# Mutating a minibinder against a glutaredoxin domain-containing protein

The target is a glutaredoxin domain-containing protein, or possibly one domain of it. Its site combines a helical stretch near the C-terminus with neighbouring strand and loop residues.

Target sequence: MKVEIYGKENCPHCKNAVQLCEMRGLEYYYYDVSDQETGMELITELTNRIGTRPKSVPQIFIDNQHVGGYTQFHCALDAARNM

Starting minibinder, 94 residues: SSKSIAELLLEVKNALKENGIDPGKDHDKVVELLKKLIDKYDKRFGLLFFVIVLAKIKSKEDKKEFYEKVKKLFEEKGIDTSKLEKYYEILLNQ

In silico complex, binder last:
Amino acid sequence: MKVEIYGKENCPHCKNAVQLCEMRGLEYYYYDVSDQETGMELITELTNRIGTRPKSVPQIFIDNQHVGGYTQFHCALDAARNM
Amino acid sequence: SSKSIAELLLEVKNALKENGIDPGKDHDKVVELLKKLIDKYDKRFGLLFFVIVLAKIKSKEDKKEFYEKVKKLFEEKGIDTSKLEKYYEILLNQ
């Protein structure tokens, strides 16, 4: 299972998403869309992956499947835990 | 056996793609797929499937329609709907 988090600096939900990955022992990658050198490329990539311009961060993928933001990610992991 | 979240998410992804299902448009097809997956795996798989698909639905009206159909399916199968309602309320405004 691979988690990908598109996030930025000073983003509490982005931090919470990372913390949730660490608490659950999940392999994750963090892409900083506010980075001055790569941020525009990452936003373009993210836009292509979700089919629309992102309205917010974080935007989270599990095994290339777009889950949404932190709240959707938390709900998805909670639902899987109850299985 | 729900070995990992990744296996379950991959199953959802593959099932949607292989059946050509757009979750924002084909609610009846999505619910029929969910029924098959609950029968195949476990009633608890239904909550994960619901969360994943609901996140892909853009309009609140479509989210409500999908929720009502999934709730009816859970009731028919004797599955507790309290967590389904909880996730719906949390995710409706997302």

All structures and outcomes here are computational estimates, and none has been measured.

Initially, binder helix 1 lies against target Met1, Ile62, Gln65, Leu77, Ala80 and Met83, while helices 3 and 5 cover the target's face from Thr71 to Met83. Each variant is made from the template, meaning the best design so far.

## Lys83Phe

What does an aromatic ring do in place of this helix 5 lysine?

Result: Lys83Phe is predicted to be tolerated, with no real gain, so the template stays. The lysine only grazes target Asp78 and Asn82, whereas phenylalanine rests against Asn82. Binder Lys86 gains a salt bridge to target Asp78 while binder Arg44 loses its hydrogen bond to the target backbone, changes that may cancel.

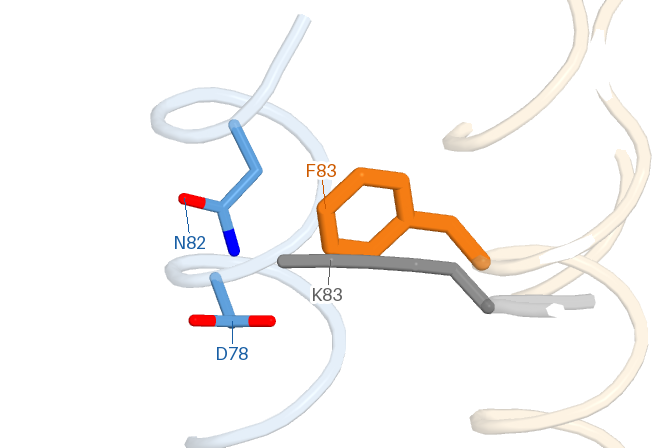
Lys83Phe, with the old side chain gray, the new one orange, and target Asp78 and Asn82 blue. Only one of the repeated predictions is pictured each time, with dashes for its possible hydrogen bonds; some don't hold up in repeat predictions, and the text doesn't count them.

## Leu47Met and Leu91Ala

How does methionine in helix 3 combine with alanine in helix 5?

Result: Together, Leu47Met and Leu91Ala are predicted to be harmless but no better, and are not kept. Alanine gives up the leucine's contacts with target Thr71, Gln72 and Cys75, and the binder shifts. Binder position 47, formerly just brushing target Ala79, now meets Cys75, which may compensate.

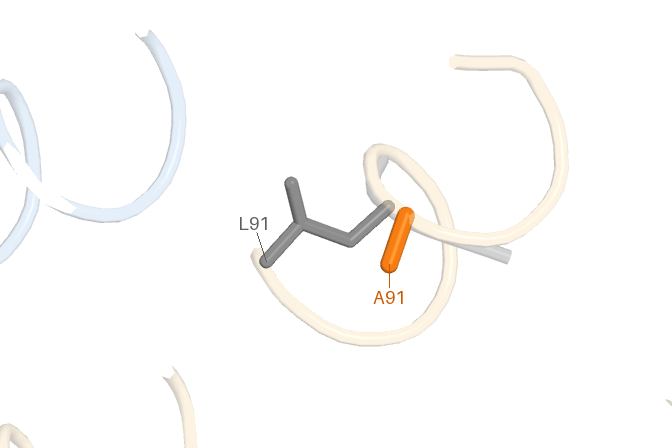
Leu91Ala, with the old binder overlaid on the new pose and no target residue near enough to draw.

## Lys13Thr

What follows when a long lysine in helix 1 becomes a short, polar threonine?

Result: Lys13Thr is predicted to be advantageous and joins the template. Both residues touch target Gln65, but threonine adds a hydrogen bond, a plausible source of the gain. Binder Arg44 also transfers its packing and hydrogen bond from target Met83 to Ala80.

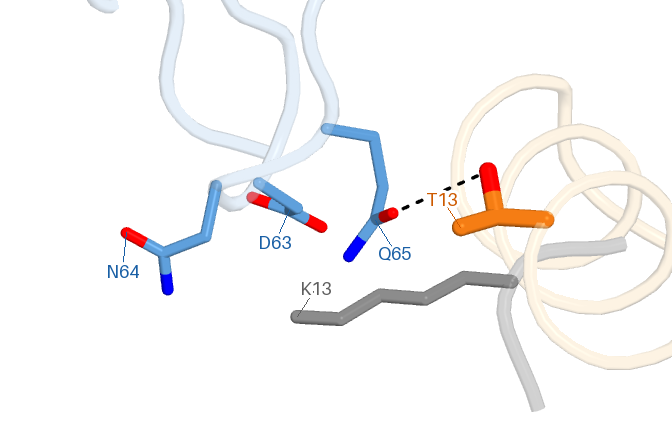
Lys13Thr beside target Asp63, Asn64 and Gln65.

## Gln94Thr

How does threonine fare at the binder's C-terminus?

Result: The Gln94Thr variant is predicted to bind more weakly. Threonine keeps the contact with target Thr71 and even adds a hydrogen bond to Gln72, while binder Arg44 stops packing against target Ala80. These contacts do not clearly explain the decline.

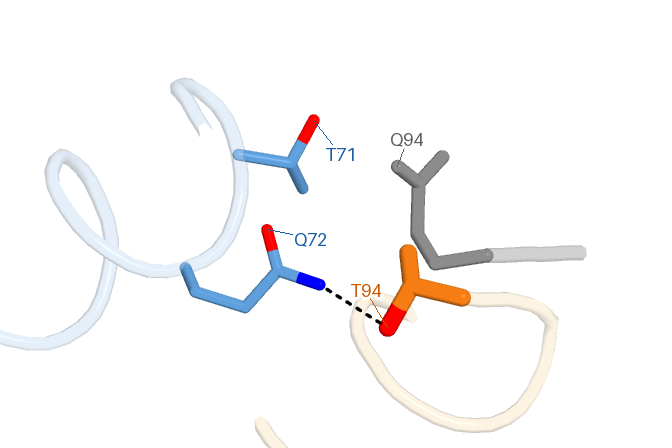
Gln94Thr with target Thr71 and Gln72.

## Tyr87Ile

What happens when isoleucine replaces this helix 5 tyrosine?

Result: Tyr87Ile is predicted to be damaging. Tyrosine lies across target Cys75, Asp78 and Ala79, hydrogen bonding to Asp78 and the Ala79 backbone. Isoleucine scarcely reaches Ala79, so lost reach and the missing hydroxyl are likely causes.

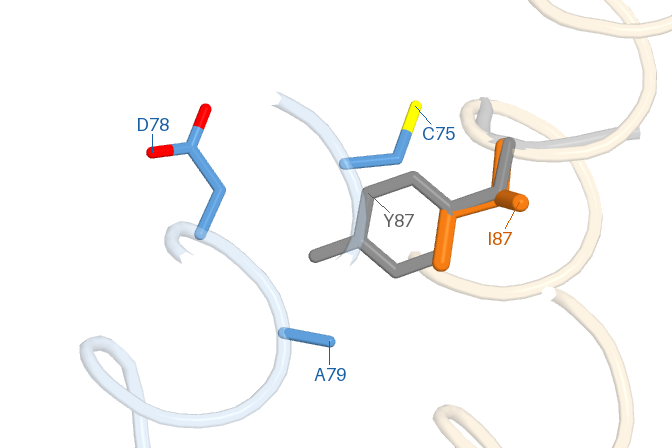
Tyr87Ile facing target Cys75, Asp78 and Ala79.

## Thr13Pro and Tyr87Leu

What comes of pairing proline in helix 1 with leucine in helix 5?

Result: With Thr13Pro and Tyr87Leu, the design is predicted to bind far more weakly. Proline touches target Gln65 without threonine's hydrogen bond, and leucine retains only target Cys75 among tyrosine's partners. Proline may also strain the helix, but the two effects cannot be separated.

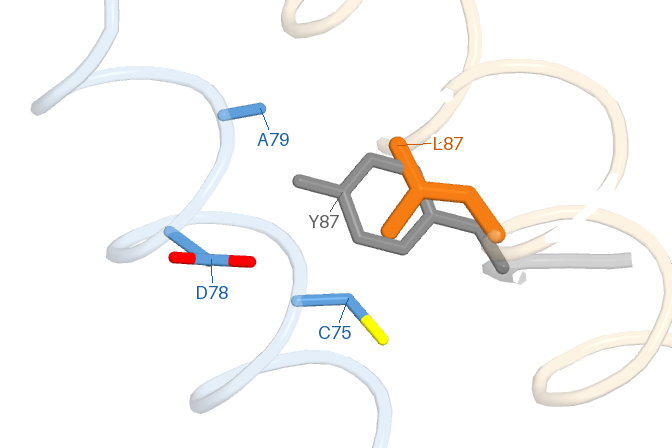
Tyr87Leu near target Cys75, Asp78 and Ala79.

## Tyr87Thr

How does a smaller hydroxyl-bearing residue compare with tyrosine?

Result: Tyr87Thr is predicted to be harmful. Threonine contacts target Cys75 but makes neither hydrogen bond, to Asp78 or Ala79. The hydroxyl apparently needs the long, rigid ring to carry it into position.

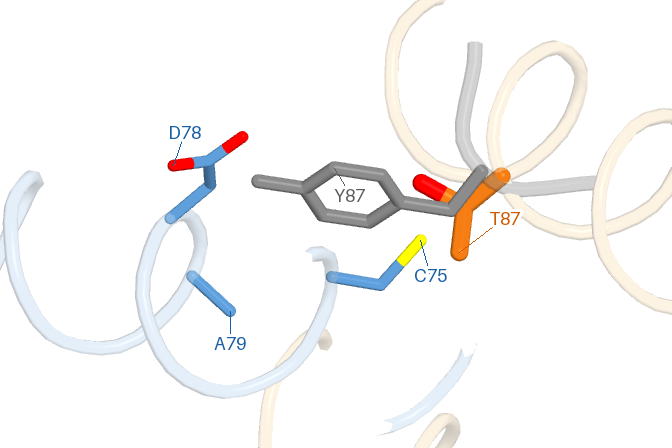
Tyr87Thr alongside target Cys75, Asp78 and Ala79.

## Leu91Ala

What does this helix 5 mutation do on its own?

Result: Weaker binding is predicted for Leu91Ala. Packing against target Thr71, Gln72 and Cys75 again disappears, the binder shifts, and its Thr13 loses the hydrogen bond to target Gln65. This suggests that binder Met47 offset the loss earlier, although the templates also differ at position 13.

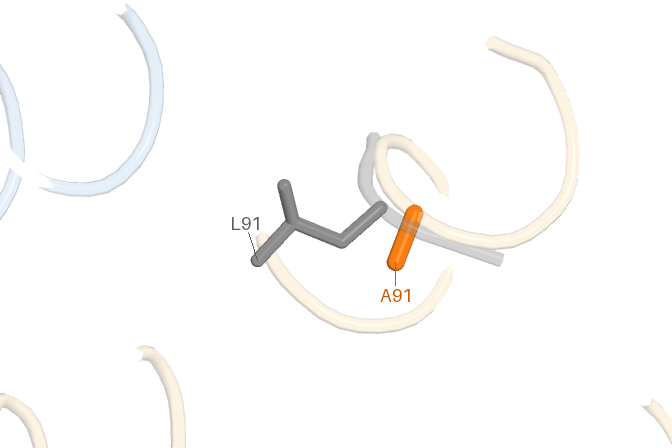
Leu91Ala, with the old binder superimposed on the new pose and no target residue within drawing range.

## Leu9Ile and Ile90Ala

What is the effect of reshaping a helix 1 side chain while shortening one in helix 5?

Result: Leu9Ile with Ile90Ala is predicted to be helpful, and both carry forward. Binder position 9 keeps target Gln65 but releases Ile62, while position 90 goes from packing against target Cys75 to skimming it and Thr71. Binder Leu10 now meets target Gln65, and binder Phe45 and Leu48 reach target Met83. This new packing may outweigh the hydrogen bonds lost by binder Thr13 and Arg44, though neither mutation can be credited alone.

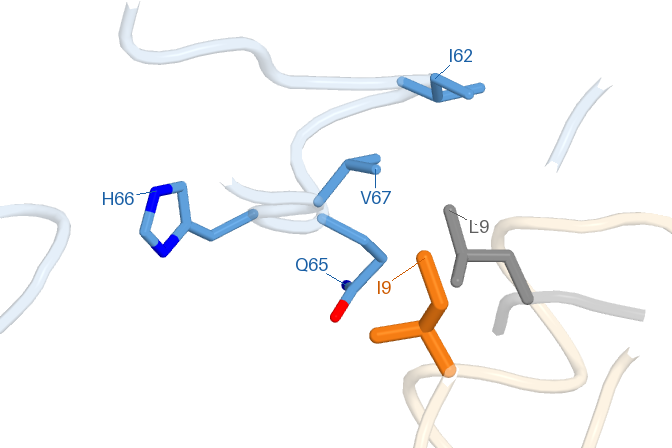
Leu9Ile among target Ile62, Gln65, His66 and Val67.

## Ile5Phe and Ala6Ser

How do an added ring and hydroxyl fare early in helix 1?

Result: Ile5Phe plus Ala6Ser is predicted to be damaging. Phenylalanine keeps target Ile62 and Ala80, exchanging Leu77 for Met1 and Ala76. Serine leaves alanine's partner, target Gln65, and hydrogen bonds to Asp63. The contacts offer no clear cause, and either mutation could be responsible.

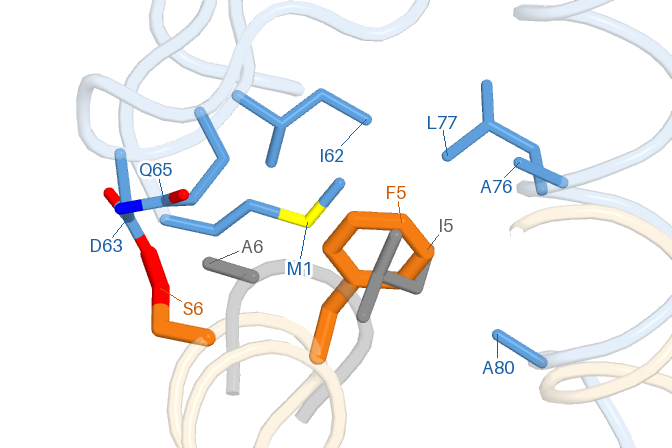
Ile5Phe and Ala6Ser with target Met1, Ile62, Asp63, Gln65, Ala76, Leu77 and Ala80.

## Tyr87Arg

What happens when a positive charge is placed opposite target Asp78?

Result: Tyr87Arg is predicted to be severely damaging. Arginine could in principle pair with aspartate, but the variant cannot be placed reliably on the target, so its contacts are unknown. Losing tyrosine's ring packing and hydrogen bonds is a plausible explanation.

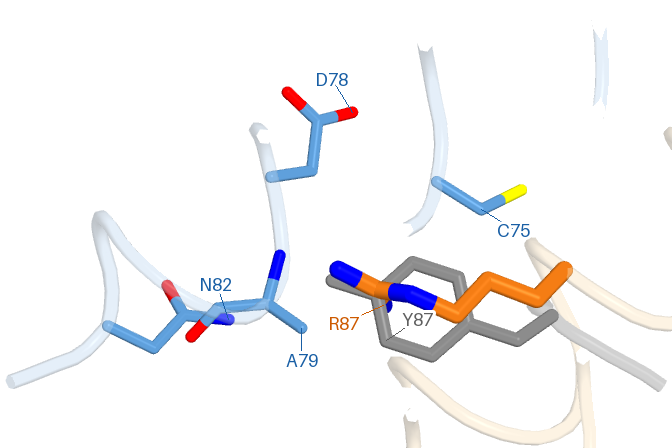
Tyr87Arg with target Cys75, Asp78, Ala79 and Asn82.

## Leu91Phe

How does a larger, aromatic residue compare with this helix 5 leucine?

Result: The Leu91Phe variant is predicted to bind far more tightly and becomes the template. Phenylalanine has the same target partners, Thr71, Gln72 and Cys75, but its broad ring may cover them more fully. Binder Gln94 also gains a hydrogen bond to target Gln72.

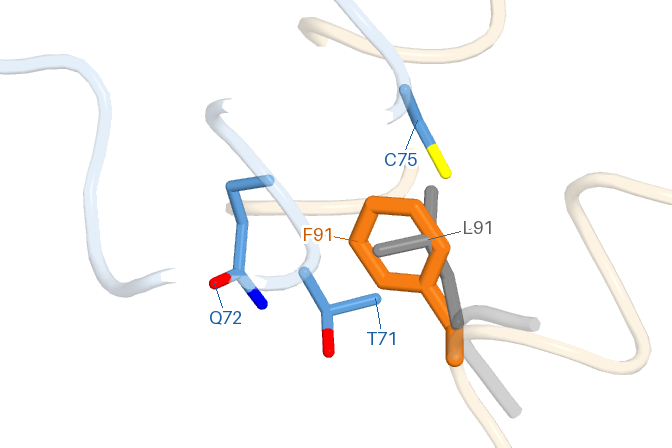
Leu91Phe against target Thr71, Gln72 and Cys75.

## Leu48Met

What changes when this helix 3 leucine becomes an unbranched methionine?

Result: Leu48Met is predicted to be tolerated without benefit, leaving the template unchanged. Methionine retains target Ala76, Ala79 and Met83 and adds Ala80. Either flexible, nonpolar side chain seems to suit this hydrophobic patch.

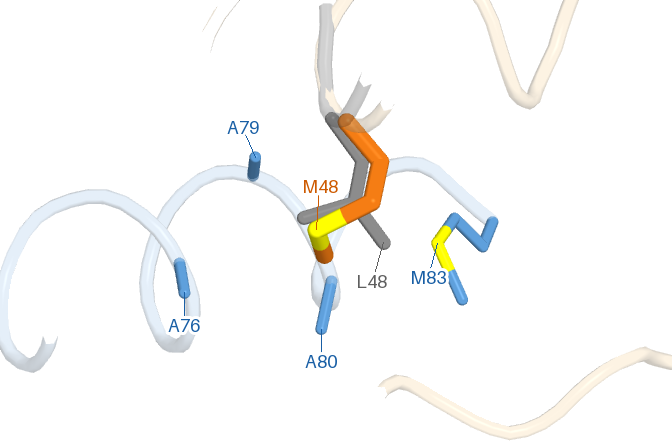
Leu48Met beside target Ala76, Ala79, Ala80 and Met83.

## Val51Ile

What difference does one extra carbon make here in helix 3?

Result: Val51Ile is predicted to be harmful. The side chain keeps target Cys75 but trades Ala76 for Gln72. Binder Phe91 loses target Cys75, and binder Gln94 loses its hydrogen bond, suggesting that isoleucine crowds its neighbours.

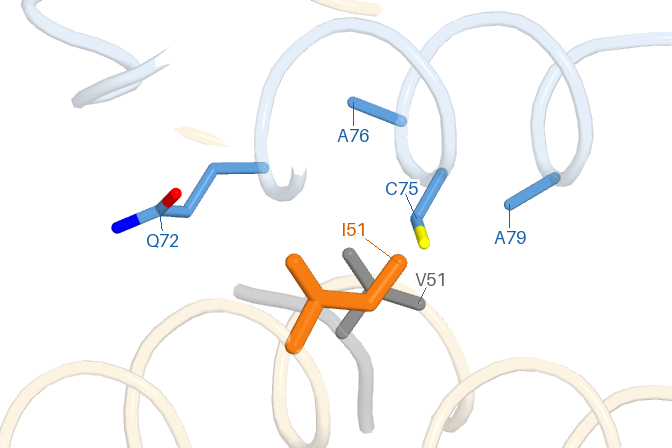
Val51Ile near target Gln72, Cys75, Ala76 and Ala79.

## Ala6Lys

How does a long, charged residue fare in place of this helix 1 alanine?

Result: Much weaker binding is predicted for Ala6Lys. Lysine contacts target Asp63 instead of Gln65, without forming a salt bridge. Binder Leu10, Phe45 and Leu48 lose target Gln65, Met83 and Ala79 respectively, so the added bulk may disturb packing across the interface.

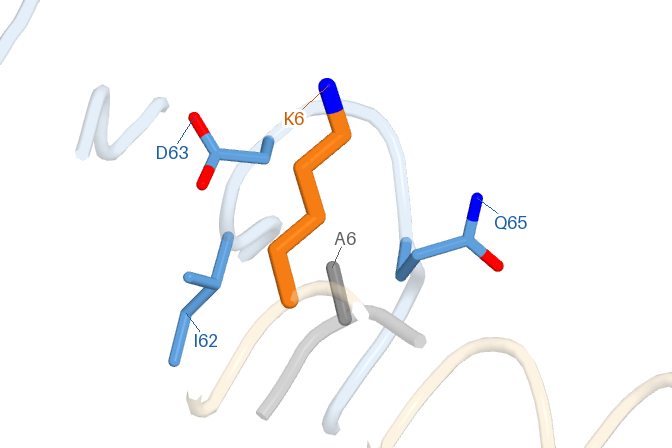
Ala6Lys with target Ile62, Asp63 and Gln65.

## Gln94Leu

What follows when the binder's terminal residue becomes nonpolar?

Result: Gln94Leu is predicted to be very harmful. Leucine still touches target Thr71 but drops the hydrogen bond to Gln72, and binder helix 3 loses packing with target Met83 and, through Val51, with target Ala76. The bond is probably only part of the explanation, since threonine made one on an earlier template and still fared worse.

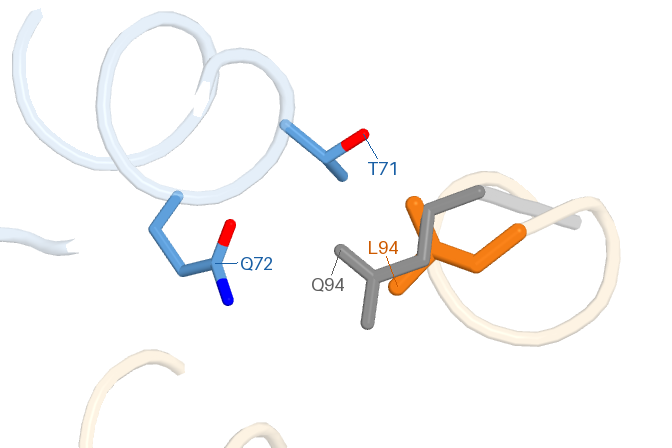
Gln94Leu next to target Thr71 and Gln72.

## Leu48Tyr

What does an aromatic side chain do at this helix 3 position?

Result: Leu48Tyr is predicted to be highly damaging. Tyrosine keeps target Ala76 and Ala79 but swaps Met83 for Ala80. Binder Ala6 and Leu10 leave target Gln65, and binder Lys86 loses its salt bridge to target Asp78. The rigid, partly polar ring may fit poorly where leucine and methionine can adapt.

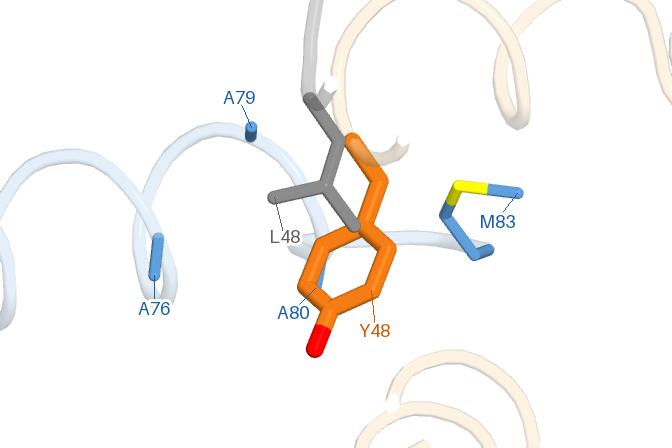
Leu48Tyr facing target Ala76, Ala79, Ala80 and Met83.

## The final design

The best design carries Leu9Ile, Lys13Thr, Ile90Ala and Leu91Phe. It is predicted to bind far more tightly than the starting design, with a confidently modelled interface.

Final sequence: SSKSIAELILEVTNALKENGIDPGKDHDKVVELLKKLIDKYDKRFGLLFFVIVLAKIKSKEDKKEFYEKVKKLFEEKGIDTSKLEKYYEAFLNQ

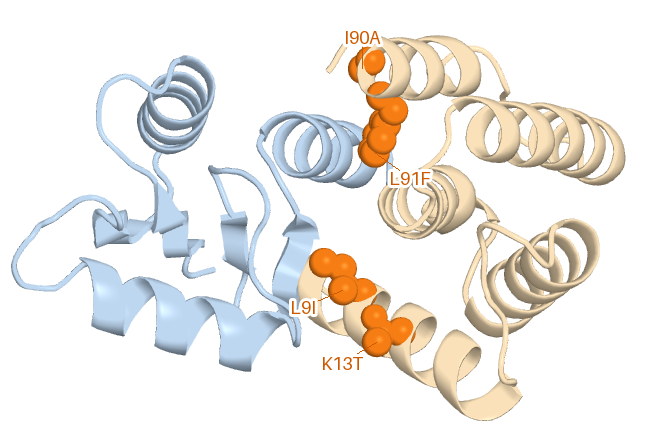
The final complex, with the target pale blue, the binder pale orange and the mutated side chains as orange spheres.

## What this target wants

The predictions favor two aromatic residues on binder helix 5: Tyr87, which packs and hydrogen bonds around target Asp78 and Ala79, and Phe91, which covers target Thr71, Gln72 and Cys75. Nearby, glutamine is preferred at binder position 94, and binder Lys83 and Lys86 pair with target Asp78, although Lys83 is replaceable in the starting design.

On binder helix 3, they favor leucine or methionine at 48 and a compact valine at 51, against the target's alanine-rich face. On helix 1, they favor a small alanine at 6 and threonine over lysine at 13, while Ile9 is supported only together with Ala90.

The binder changes they discourage are replacing Tyr87, trimming position 91 to alanine on its own, putting threonine or leucine at 94, and introducing Lys6, Tyr48 or Ile51.